# A nanobody against the reductase component of 4-nitrophenol 4-monooxygenase

Our starting design is a 120-residue nanobody, modelled with its CDR3 loop and part of its framework lying along a strand of the target. That target is the reductase component of an actinomycete 4-nitrophenol 4-monooxygenase/4-nitrocatechol 2-monooxygenase.

Target: MTATPGLGNPQLASPDLLRSVFRQHAAGVAVITAQGCRPVGFTATSLTSVSAEPPVISFGVGLGSSSWPVLAESEHVGVHILGEHQQELAATFARSGAERFGAPTRWYEGPHGVPVLEGVLAWLVCRVVARVPAGDHRIVLAEAVVGDPSGAGRPLLYHQGRFNALRD

Starting design: EVQLLESGGGEVQPGGSLRLSCAASGFTSDWLLQSWYRQAPGKQREWVSVILRSGETHYAESVKGRFTISRDNAKNTLYLQMSSLRAEDTAVYYCAKVPKGKTGRRLNYWGQGTLVTVKP

Predicted starting complex, target first:
């Protein structure tokens, strides 16, 4: 067994270690939306399918997120799988202080009044079933109610701290 | 230009029924989804029901079993059959529709609303 370059740099757990490890983890890019007095939403790379029967998904949201005050009270949320050409949309919903639902974002009020973003690969409207404490975050569990999987294109990816796309 | 016009509102006794209509005019009759909303005095607008392009329907929990959304594609008209009406159903009811292929920041077209009053 020959040694692999880079092997053997163990570190105690820390936020920096976690971030460094997860730079190696490729993720799809989603946007989560909810309707308060005004629409809110944020870009997530933590979306996970949890169960098929019943159909449950999860995502993480930070307590410091500008979307959290609305998400804390929301009965329903929107979940959007972004296409490879939607980097600007993903960046807008990740940027602090951005006008996320202003120009050039295209959206409409969907089922249960939840904001639905136009042009995505797929979306779900989900009913929140739990908000589980996880450090400075909550893990939101939600049951899918209705959605549309029929968007065209390839997914937007996130890897090594930047947006990426699938290769041919 | 697309315009939506609701009708069929009025006063009704508790337990009564009404049928709301929403006629669309303009050059599109192909809708991604069509919805009913309502707004009671002093409250935020709330979603009531949707019919998707596929024909699949969904309802707010508060109206399930009492309200039925339907459409007539030939007349470009959306309906809400309301039965077993309660005082809490008193509101201005709005039709909202999203055309297939519509572009822009806000794609919902809205009607001006029709008042439903359930007498005490």
């Amino acid at each position: 067994m020959t040694a692999t370059p880079g092997l053997g740099n163990p570190q105690l757990a820390s936020p920096d270690l976690l971030r460094s490890v997860f730079r190696q983890h490729a993720a799809g890019v989603a946007v989560i939306t909810a309707q308060g007095c005004r629409p809110v939403g944020f870009t997530a790379t933590s979306l996970t399918s949890v169960s098929a029967e019943p159909p449950v998904i999860s995502f993480g949201v930070g307590l410091g997120s500008s979307s959290w005050p609305v998400l804390a009270e929301s009965e329903h949320v929107g979940v959007h799988i972004l296409g490879e050409h939607q980097q600007e949309l993903a960046a807008t919903f990740a940027r602090s202080g951005a006008e996320r639902f202003g120009a050039p974002t295209r959206w409409y009020e969907g089922p249960h009044g939840v904001p639905v973003l136009e042009g995505v690969l797929a979306w779900l409207v989900c009913r929140v079933v739990a908000r589980v404490p996880a450090g400075d975050h909550r893990i939101v569990l939600a049951e899918a109610v209705v959605g549309d999987p029929s968007g065209a294109g390839r997914p937007l990816l996130y890897h090594q701290g930047r947006f990426n796309a699938l290769r041919d | 230009e697309v315009q939506l016009l609701e009708s069929g509102g009025g006063e009704v006794q508790p337990g009564g029924s009404l049928r709301l209509s929403c006629a669309a005019s303009g050059f599109t009759s192909d809708w991604l989804l069509q919805s009913w909303y309502r707004q009671a005095p002093g409250k935020q607008r709330e979603w009531v029901s949707v019919i998707l392009r596929s024909g699949e329907t969904h309802y707010a929990e508060s109206v399930k079993g009492r309200f039925t959304i339907s459409r007539d594609n030939a007349k470009n008209t959306l309906y809400l059959q309301m039965s077993s009406l309660r005082a809490e159903d008193t509101a201005v009811y709005y039709c909202a529709k999203v055309p297939k292929g519509k572009t822009g920041r806000r794609l919902n077209y809205w009607g001006q609303g029709t008042l439903v009053t359930v007498k005490p």

Numbering runs sequentially along each chain, with no antibody scheme. Binder Arg105 and Leu107 form backbone hydrogen bonds with target Trp107. Binder Leu32, Leu33 and Val98 gather around target Tyr108, while binder Arg45 and Arg106 form salt bridges with target Glu109.

All structures and effects here come from computation, not from experiment. Each mutant changes the best binder so far, which we call the parent sequence.

1. We begin with Trp47Met, Val50Arg and Gly104Asp. Framework Trp47 rests on target Pro111 and His112, Val50 in CDR2 grazes that proline, and Gly104 in CDR3 brushes target Arg106 and Trp107. For this binder, the trio is predicted to hinder binding severely. No reliable pose emerges, so we cannot apportion the blame.

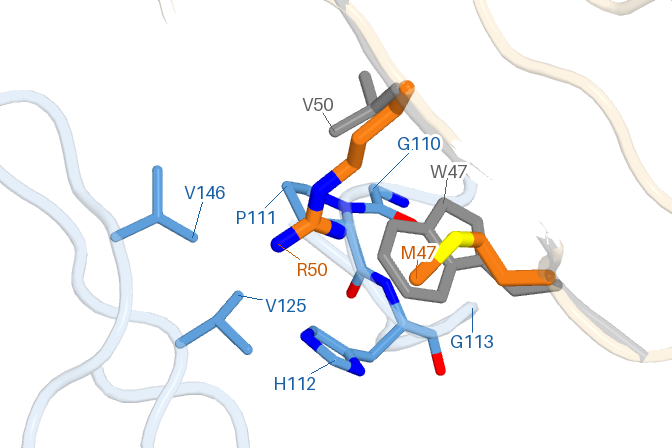
Val50Arg and Trp47Met are overlaid on the parent pose near target Pro111 and His112, with old side chains gray, new ones orange and target residues blue. In every panel, a dashed line is a polar contact in that particular model; some don't hold up in repeat predictions, and the text doesn't count them.

2. Next come Val50Ile and Asn108Met. Val50 sits at the edge of target Pro111, while Asn108 in CDR3 lies against target Tyr108 and Glu109, hydrogen bonding to the latter's backbone. It would seem that the pair leaves predicted affinity far lower. The binder's placement becomes uncertain, perhaps in part because methionine cannot donate that hydrogen bond.

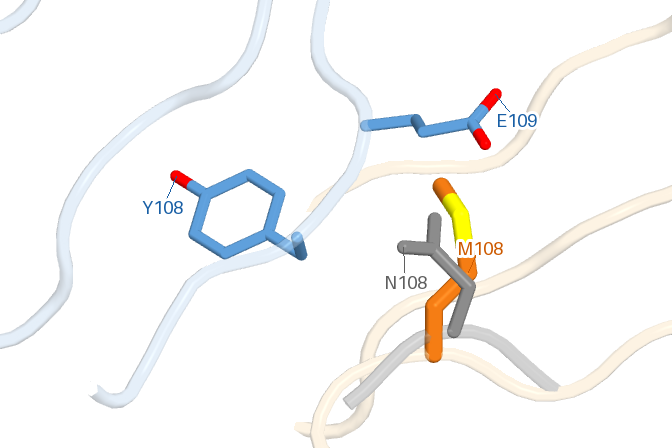
Asn108Met is overlaid on the parent pose beside target Tyr108 and Glu109.

3. Now take Lys102Glu, Arg106His and Asn108Thr, all in CDR3. Lys102 skims target Glu118, and the other two hold target Glu109. In this mutant, modelled recognition of the target is much poorer than in the parent sequence. There is no dependable pose, but removing positive charge near two target glutamates is a plausible cost.

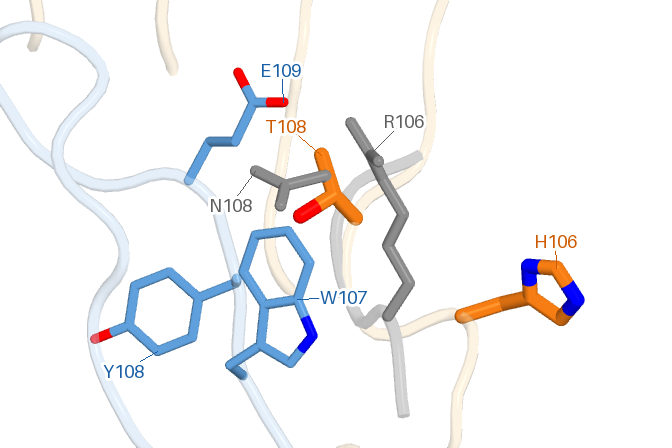
Arg106His and Asn108Thr are overlaid on the parent pose near target Trp107, Tyr108 and Glu109.

4. Arg105Tyr changes a CDR3 residue that touches target Gly102 and Ala103 and pairs with the backbone of target Trp107. Introduce it and what you get is a large improvement in predicted binding, so we carry it forward. Tyrosine keeps the backbone bond and lies along the target loop from Ala103 to Arg106. Binder Lys102 and Gly104 gain backbone hydrogen bonds to target Arg106, and binder Leu107 settles against target Trp107. The flat ring probably fits this loop better than flexible arginine, steadying its neighbours.

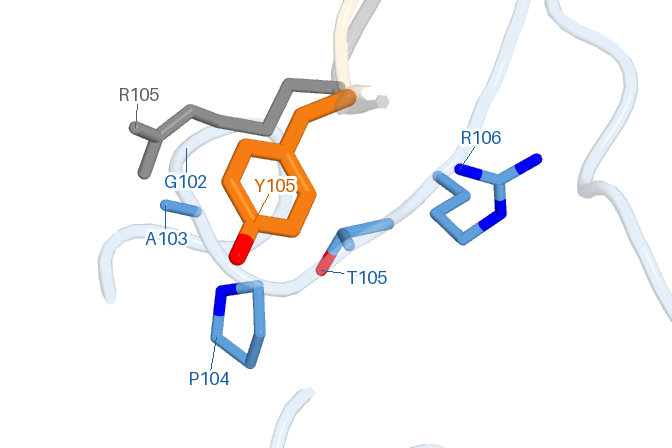
Arg105Tyr is shown with target Gly102 through Arg106.

5. Consider Gly101Ser and Thr103Ser in CDR3. Gly101 has no lasting target contact, and Thr103 only just reaches target Arg106. The computed verdict is an improvement on the parent sequence, and both are kept. The serines make no new contacts, though binder Leu107 now meets target Arg106 and binder His58 leaves target Val146. These shifts do not clearly explain the gain.

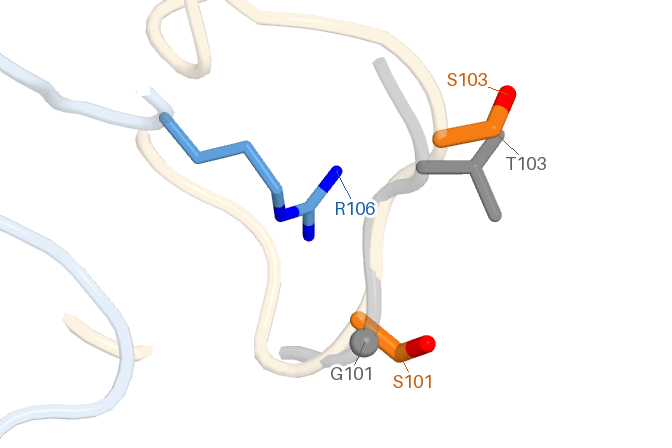
Thr103Ser and Gly101Ser are shown with target Arg106.

6. Val98Met changes a CDR3 residue seated against target Tyr108. For this binder, the change is expected to hinder binding greatly. The model finds no convincing pose, which suggests that a space suited to compact valine cannot take the longer methionine.

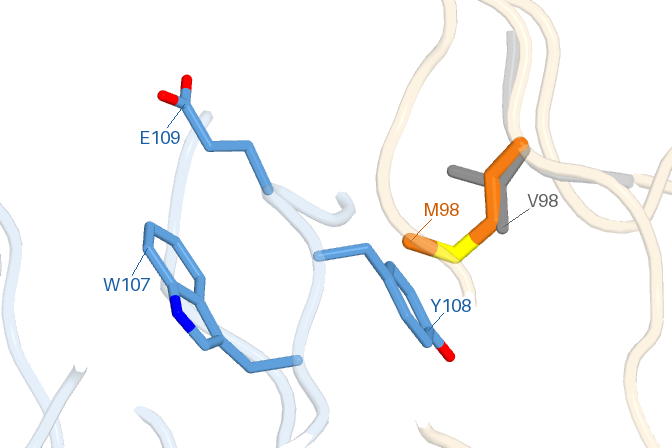
Val98Met is overlaid on the parent pose near target Trp107, Tyr108 and Glu109.

7. Here Leu107Lys accompanies Asn108Met. Leu107 contacts target Arg106, Trp107, Tyr108 and Glu118, and Asn108 bonds to the backbone of target Glu109. It would seem that these changes leave computed affinity much lower. No trustworthy pose results. Burying a charge where leucine sat may hurt, but this pair does not isolate it.

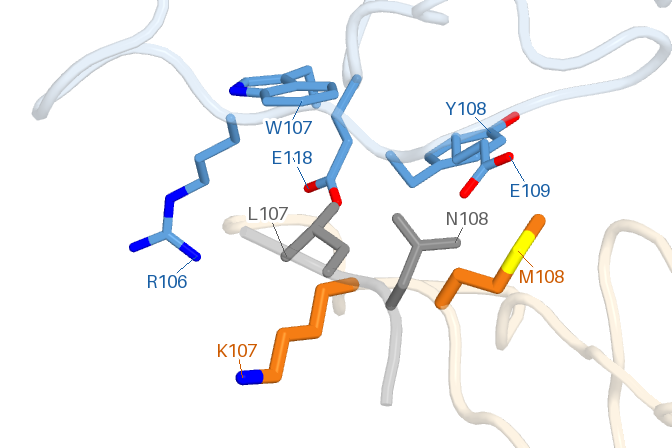
Leu107Lys and Asn108Met are shown with target Arg106 through Glu109 and Glu118.

8. Asn108Arg alone replaces the small amide lying against target Tyr108 and Glu109. In this mutant, predicted recognition is far poorer than in the parent sequence. The binder has no well-defined placement. Arginine's charge might suit the glutamate, but its length probably does not suit the site.

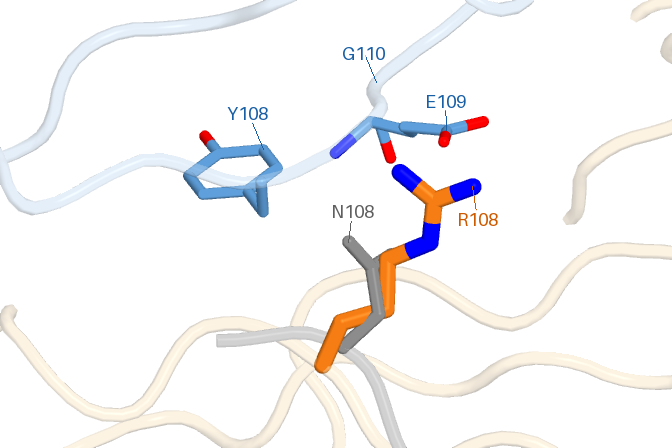
Asn108Arg is overlaid on the parent pose near target Tyr108, Glu109 and Gly110.

9. We turn to Glu56Val in CDR2, with Ser101Gly and Lys102Gly. Only Lys102 has a steady contact, a backbone hydrogen bond to target Arg106. Introduce all three and you get better predicted binding, and a new parent sequence. Gly102 keeps that bond, Gly101 brushes the same arginine, and Val56 grazes target Val146. Binder Leu52 gains target Trp123, and binder His58 meets target Val145 and hydrogen bonds to target His112. Some contacts go, including binder Leu32 on target Tyr108. Closer seating of CDR2 may explain the gain, though no single change can claim it.

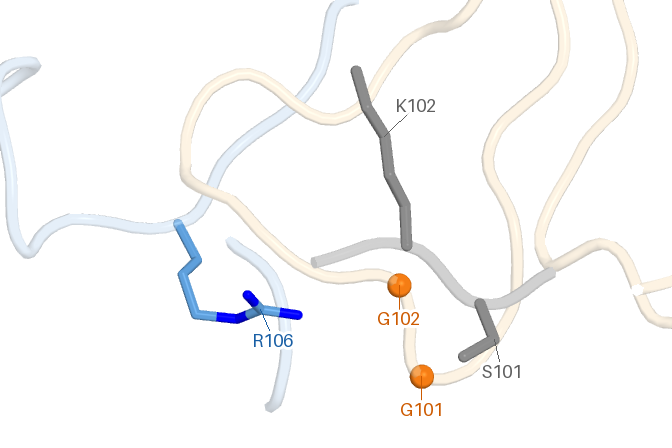
Lys102Gly and Ser101Gly are shown with target Arg106.

10. Now we have Arg45Thr, Trp47Tyr and Val50Tyr. Framework Arg45 pairs with target Glu109, Trp47 covers target Pro111 and His112, and Val50 leans on that proline. The computed verdict is a large regression from the parent sequence. Tyr50 contacts both target rings and hydrogen bonds to the histidine, but Thr45 makes no salt bridge and Tyr47 loses the proline. Binder Leu52 also leaves target Trp123, and binder His58 loses its hydrogen bond. The losses apparently outweigh the gains.

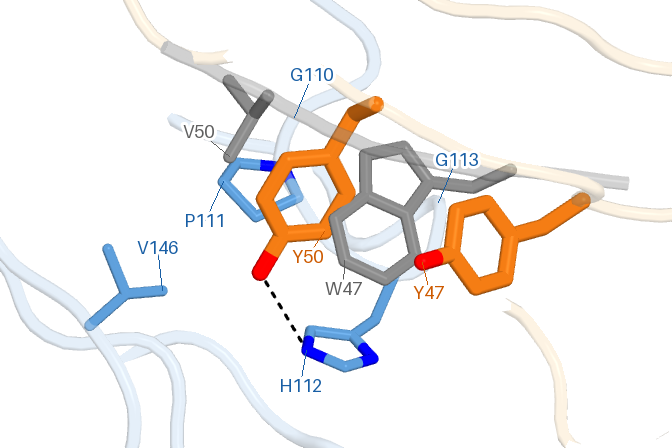
Trp47Tyr and Val50Tyr are shown with target Gly110 through Gly113 and Val146.

11. This mutant combines Trp47His, Gly102Trp and Gly104Glu. Trp47 lies over target Pro111 and His112, and both glycines make backbone bonds to target Arg106. For this binder, the combination strongly hinders modelled binding. With the pose unresolved, we can only suspect the smaller ring at 47, or crowding where the glycines were.

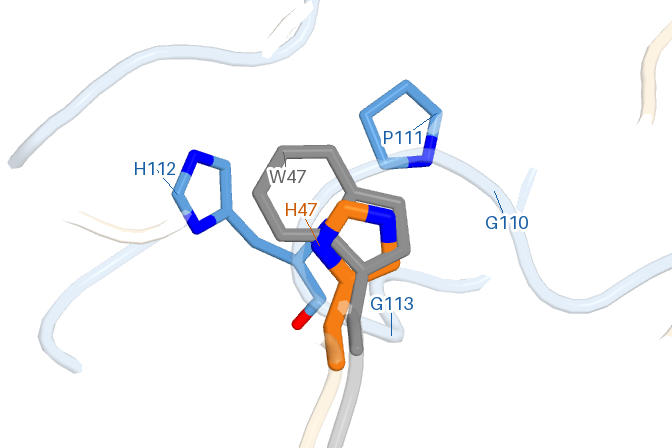
Trp47His is shown with target Gly110 through Gly113.

12. Trp47Ile and Tyr105Asp replace two aromatics, one on target Pro111 and His112, the other on target Ala103 through Thr105. It would seem that they leave predicted affinity far lower. Ile47 retains only the histidine. Asp105 keeps the backbone pairing, touches target Gly102 and hydrogen bonds to the backbone of target Ala103, but gives up tyrosine's packing. Each site loses a ring against a proline, which is the likely cost.

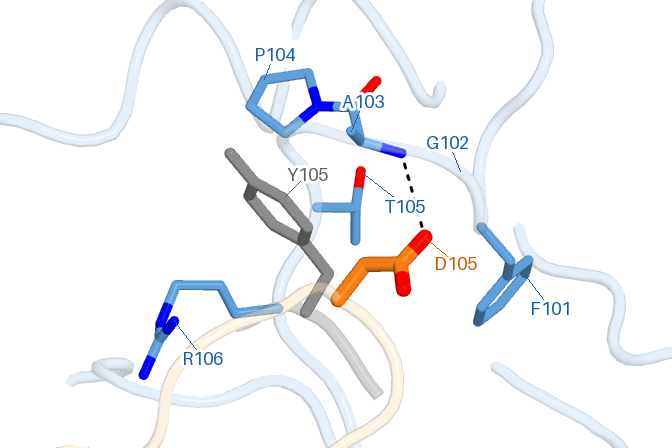
Tyr105Asp is shown with target Phe101 through Arg106.

13. Gly102Glu adds an acidic side chain where the binder makes a backbone bond to target Arg106. In this mutant, computed recognition is poorer than in the parent sequence. That bond survives, but binder Arg106 loses its salt bridge to target Glu109. Glutamate may shift the loop or compete for the binder's own arginine.

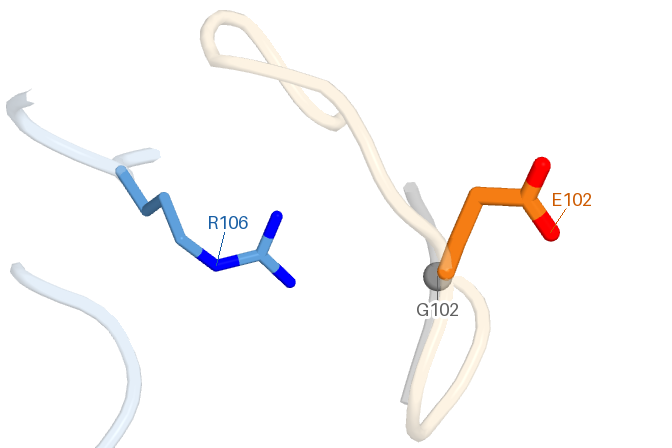
Gly102Glu is shown with target Arg106.

14. We revisit Asn108Arg in the current parent sequence, where asparagine still holds target Tyr108 and Glu109. Introduce it and you get a steep decline in predicted binding. Arg108 forms a salt bridge with target Glu109 but no longer bonds to its backbone. Binder Arg106 loses its own bridge, and binder Leu107 its backbone pairing with target Trp107. The bulkier residue seems to pry CDR3 from the strand.

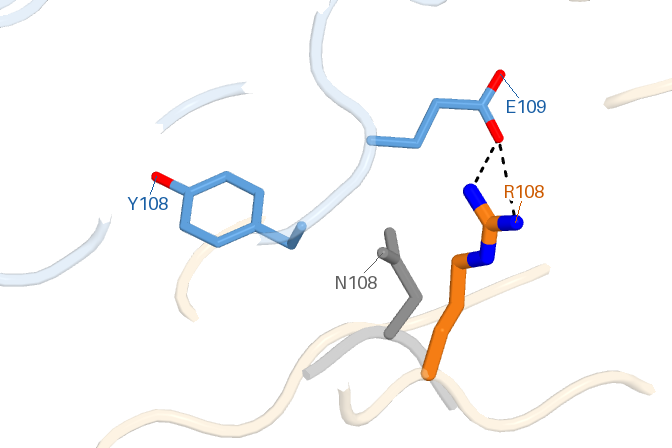
Asn108Arg is shown with target Tyr108 and Glu109.

15. Take Tyr105Arg with Arg106Ser. Tyr105 lines target Ala103 through Thr105, while binder Arg106 rests on target Trp107 and bridges to target Glu109. The computed verdict is a regression from the parent sequence. Both new residues make only glancing contact, and binder Gly104 loses its backbone bond. Lost packing and lost charge pairing probably both contribute.

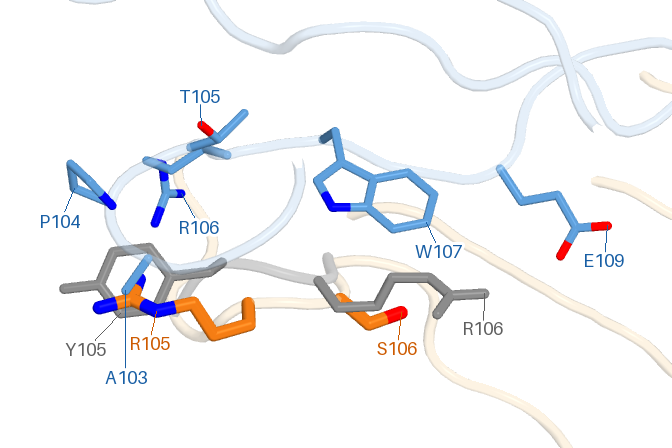
Tyr105Arg and Arg106Ser are shown with target Ala103 through Trp107 and Glu109.

16. Arg106Ser and Asn108Asp alter two partners of target Glu109, one bonded to its side chain and one to its backbone. For this binder, the pair is predicted to hinder binding heavily. Asp108 keeps a bond to that backbone, but the salt bridge from position 106 is gone, and binder Leu52 leaves target Trp123. Adding an acid beside the glutamate while removing a positive charge plausibly creates repulsion.

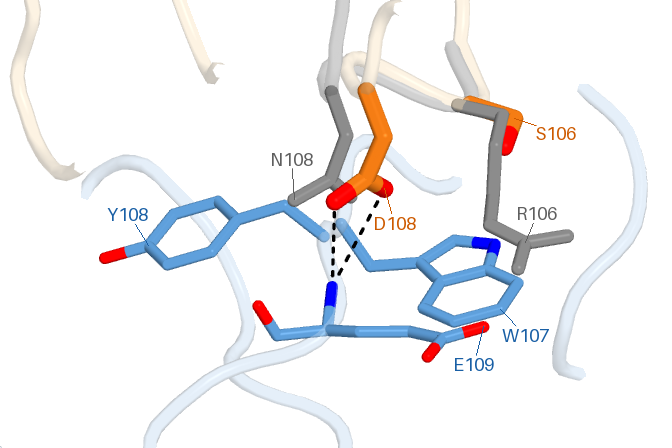
Asn108Asp and Arg106Ser are shown with target Trp107, Tyr108 and Glu109.

The best design overall is mutant 9, which differs from the start by Glu56Val, Lys102Gly, Thr103Ser and Arg105Tyr, position 101 having returned to glycine. Its interface is modelled with confidence, and its predicted binding is far better than the starting design's.

Final design: EVQLLESGGGEVQPGGSLRLSCAASGFTSDWLLQSWYRQAPGKQREWVSVILRSGVTHYAESVKGRFTISRDNAKNTLYLQMSSLRAEDTAVYYCAKVPKGGSGYRLNYWGQGTLVTVKP

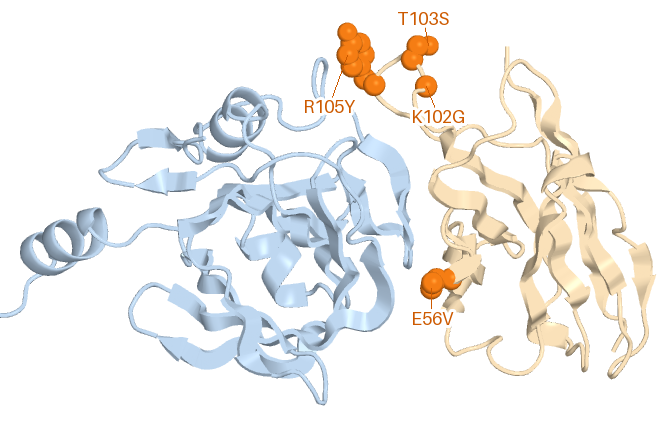
The final complex is shown with the target pale blue, the binder pale orange and side chains that differ from the start as orange spheres.

So what does this target want? The predictions favor a CDR3 that pairs its backbone with target Trp107, with tyrosine at binder position 105 covering the adjoining loop. They favor compact valine at 98 against target Tyr108, and small, neutral asparagine at 108 against the backbone of target Glu109.

On the less direct evidence of combined changes, they also favor hydrophobic leucine at binder position 107, arginines at 45 and 106 for target Glu109, and broad tryptophan at 47 over target Pro111 and His112. Glycines at 102 and 104 appear to suit the loop, and CDR2 does well reaching target Trp123 and Val145.

They argue against long side chains at binder positions 98 and 108, an acid at 102, and any new contact that comes at the price of the backbone pairing or the existing salt bridges.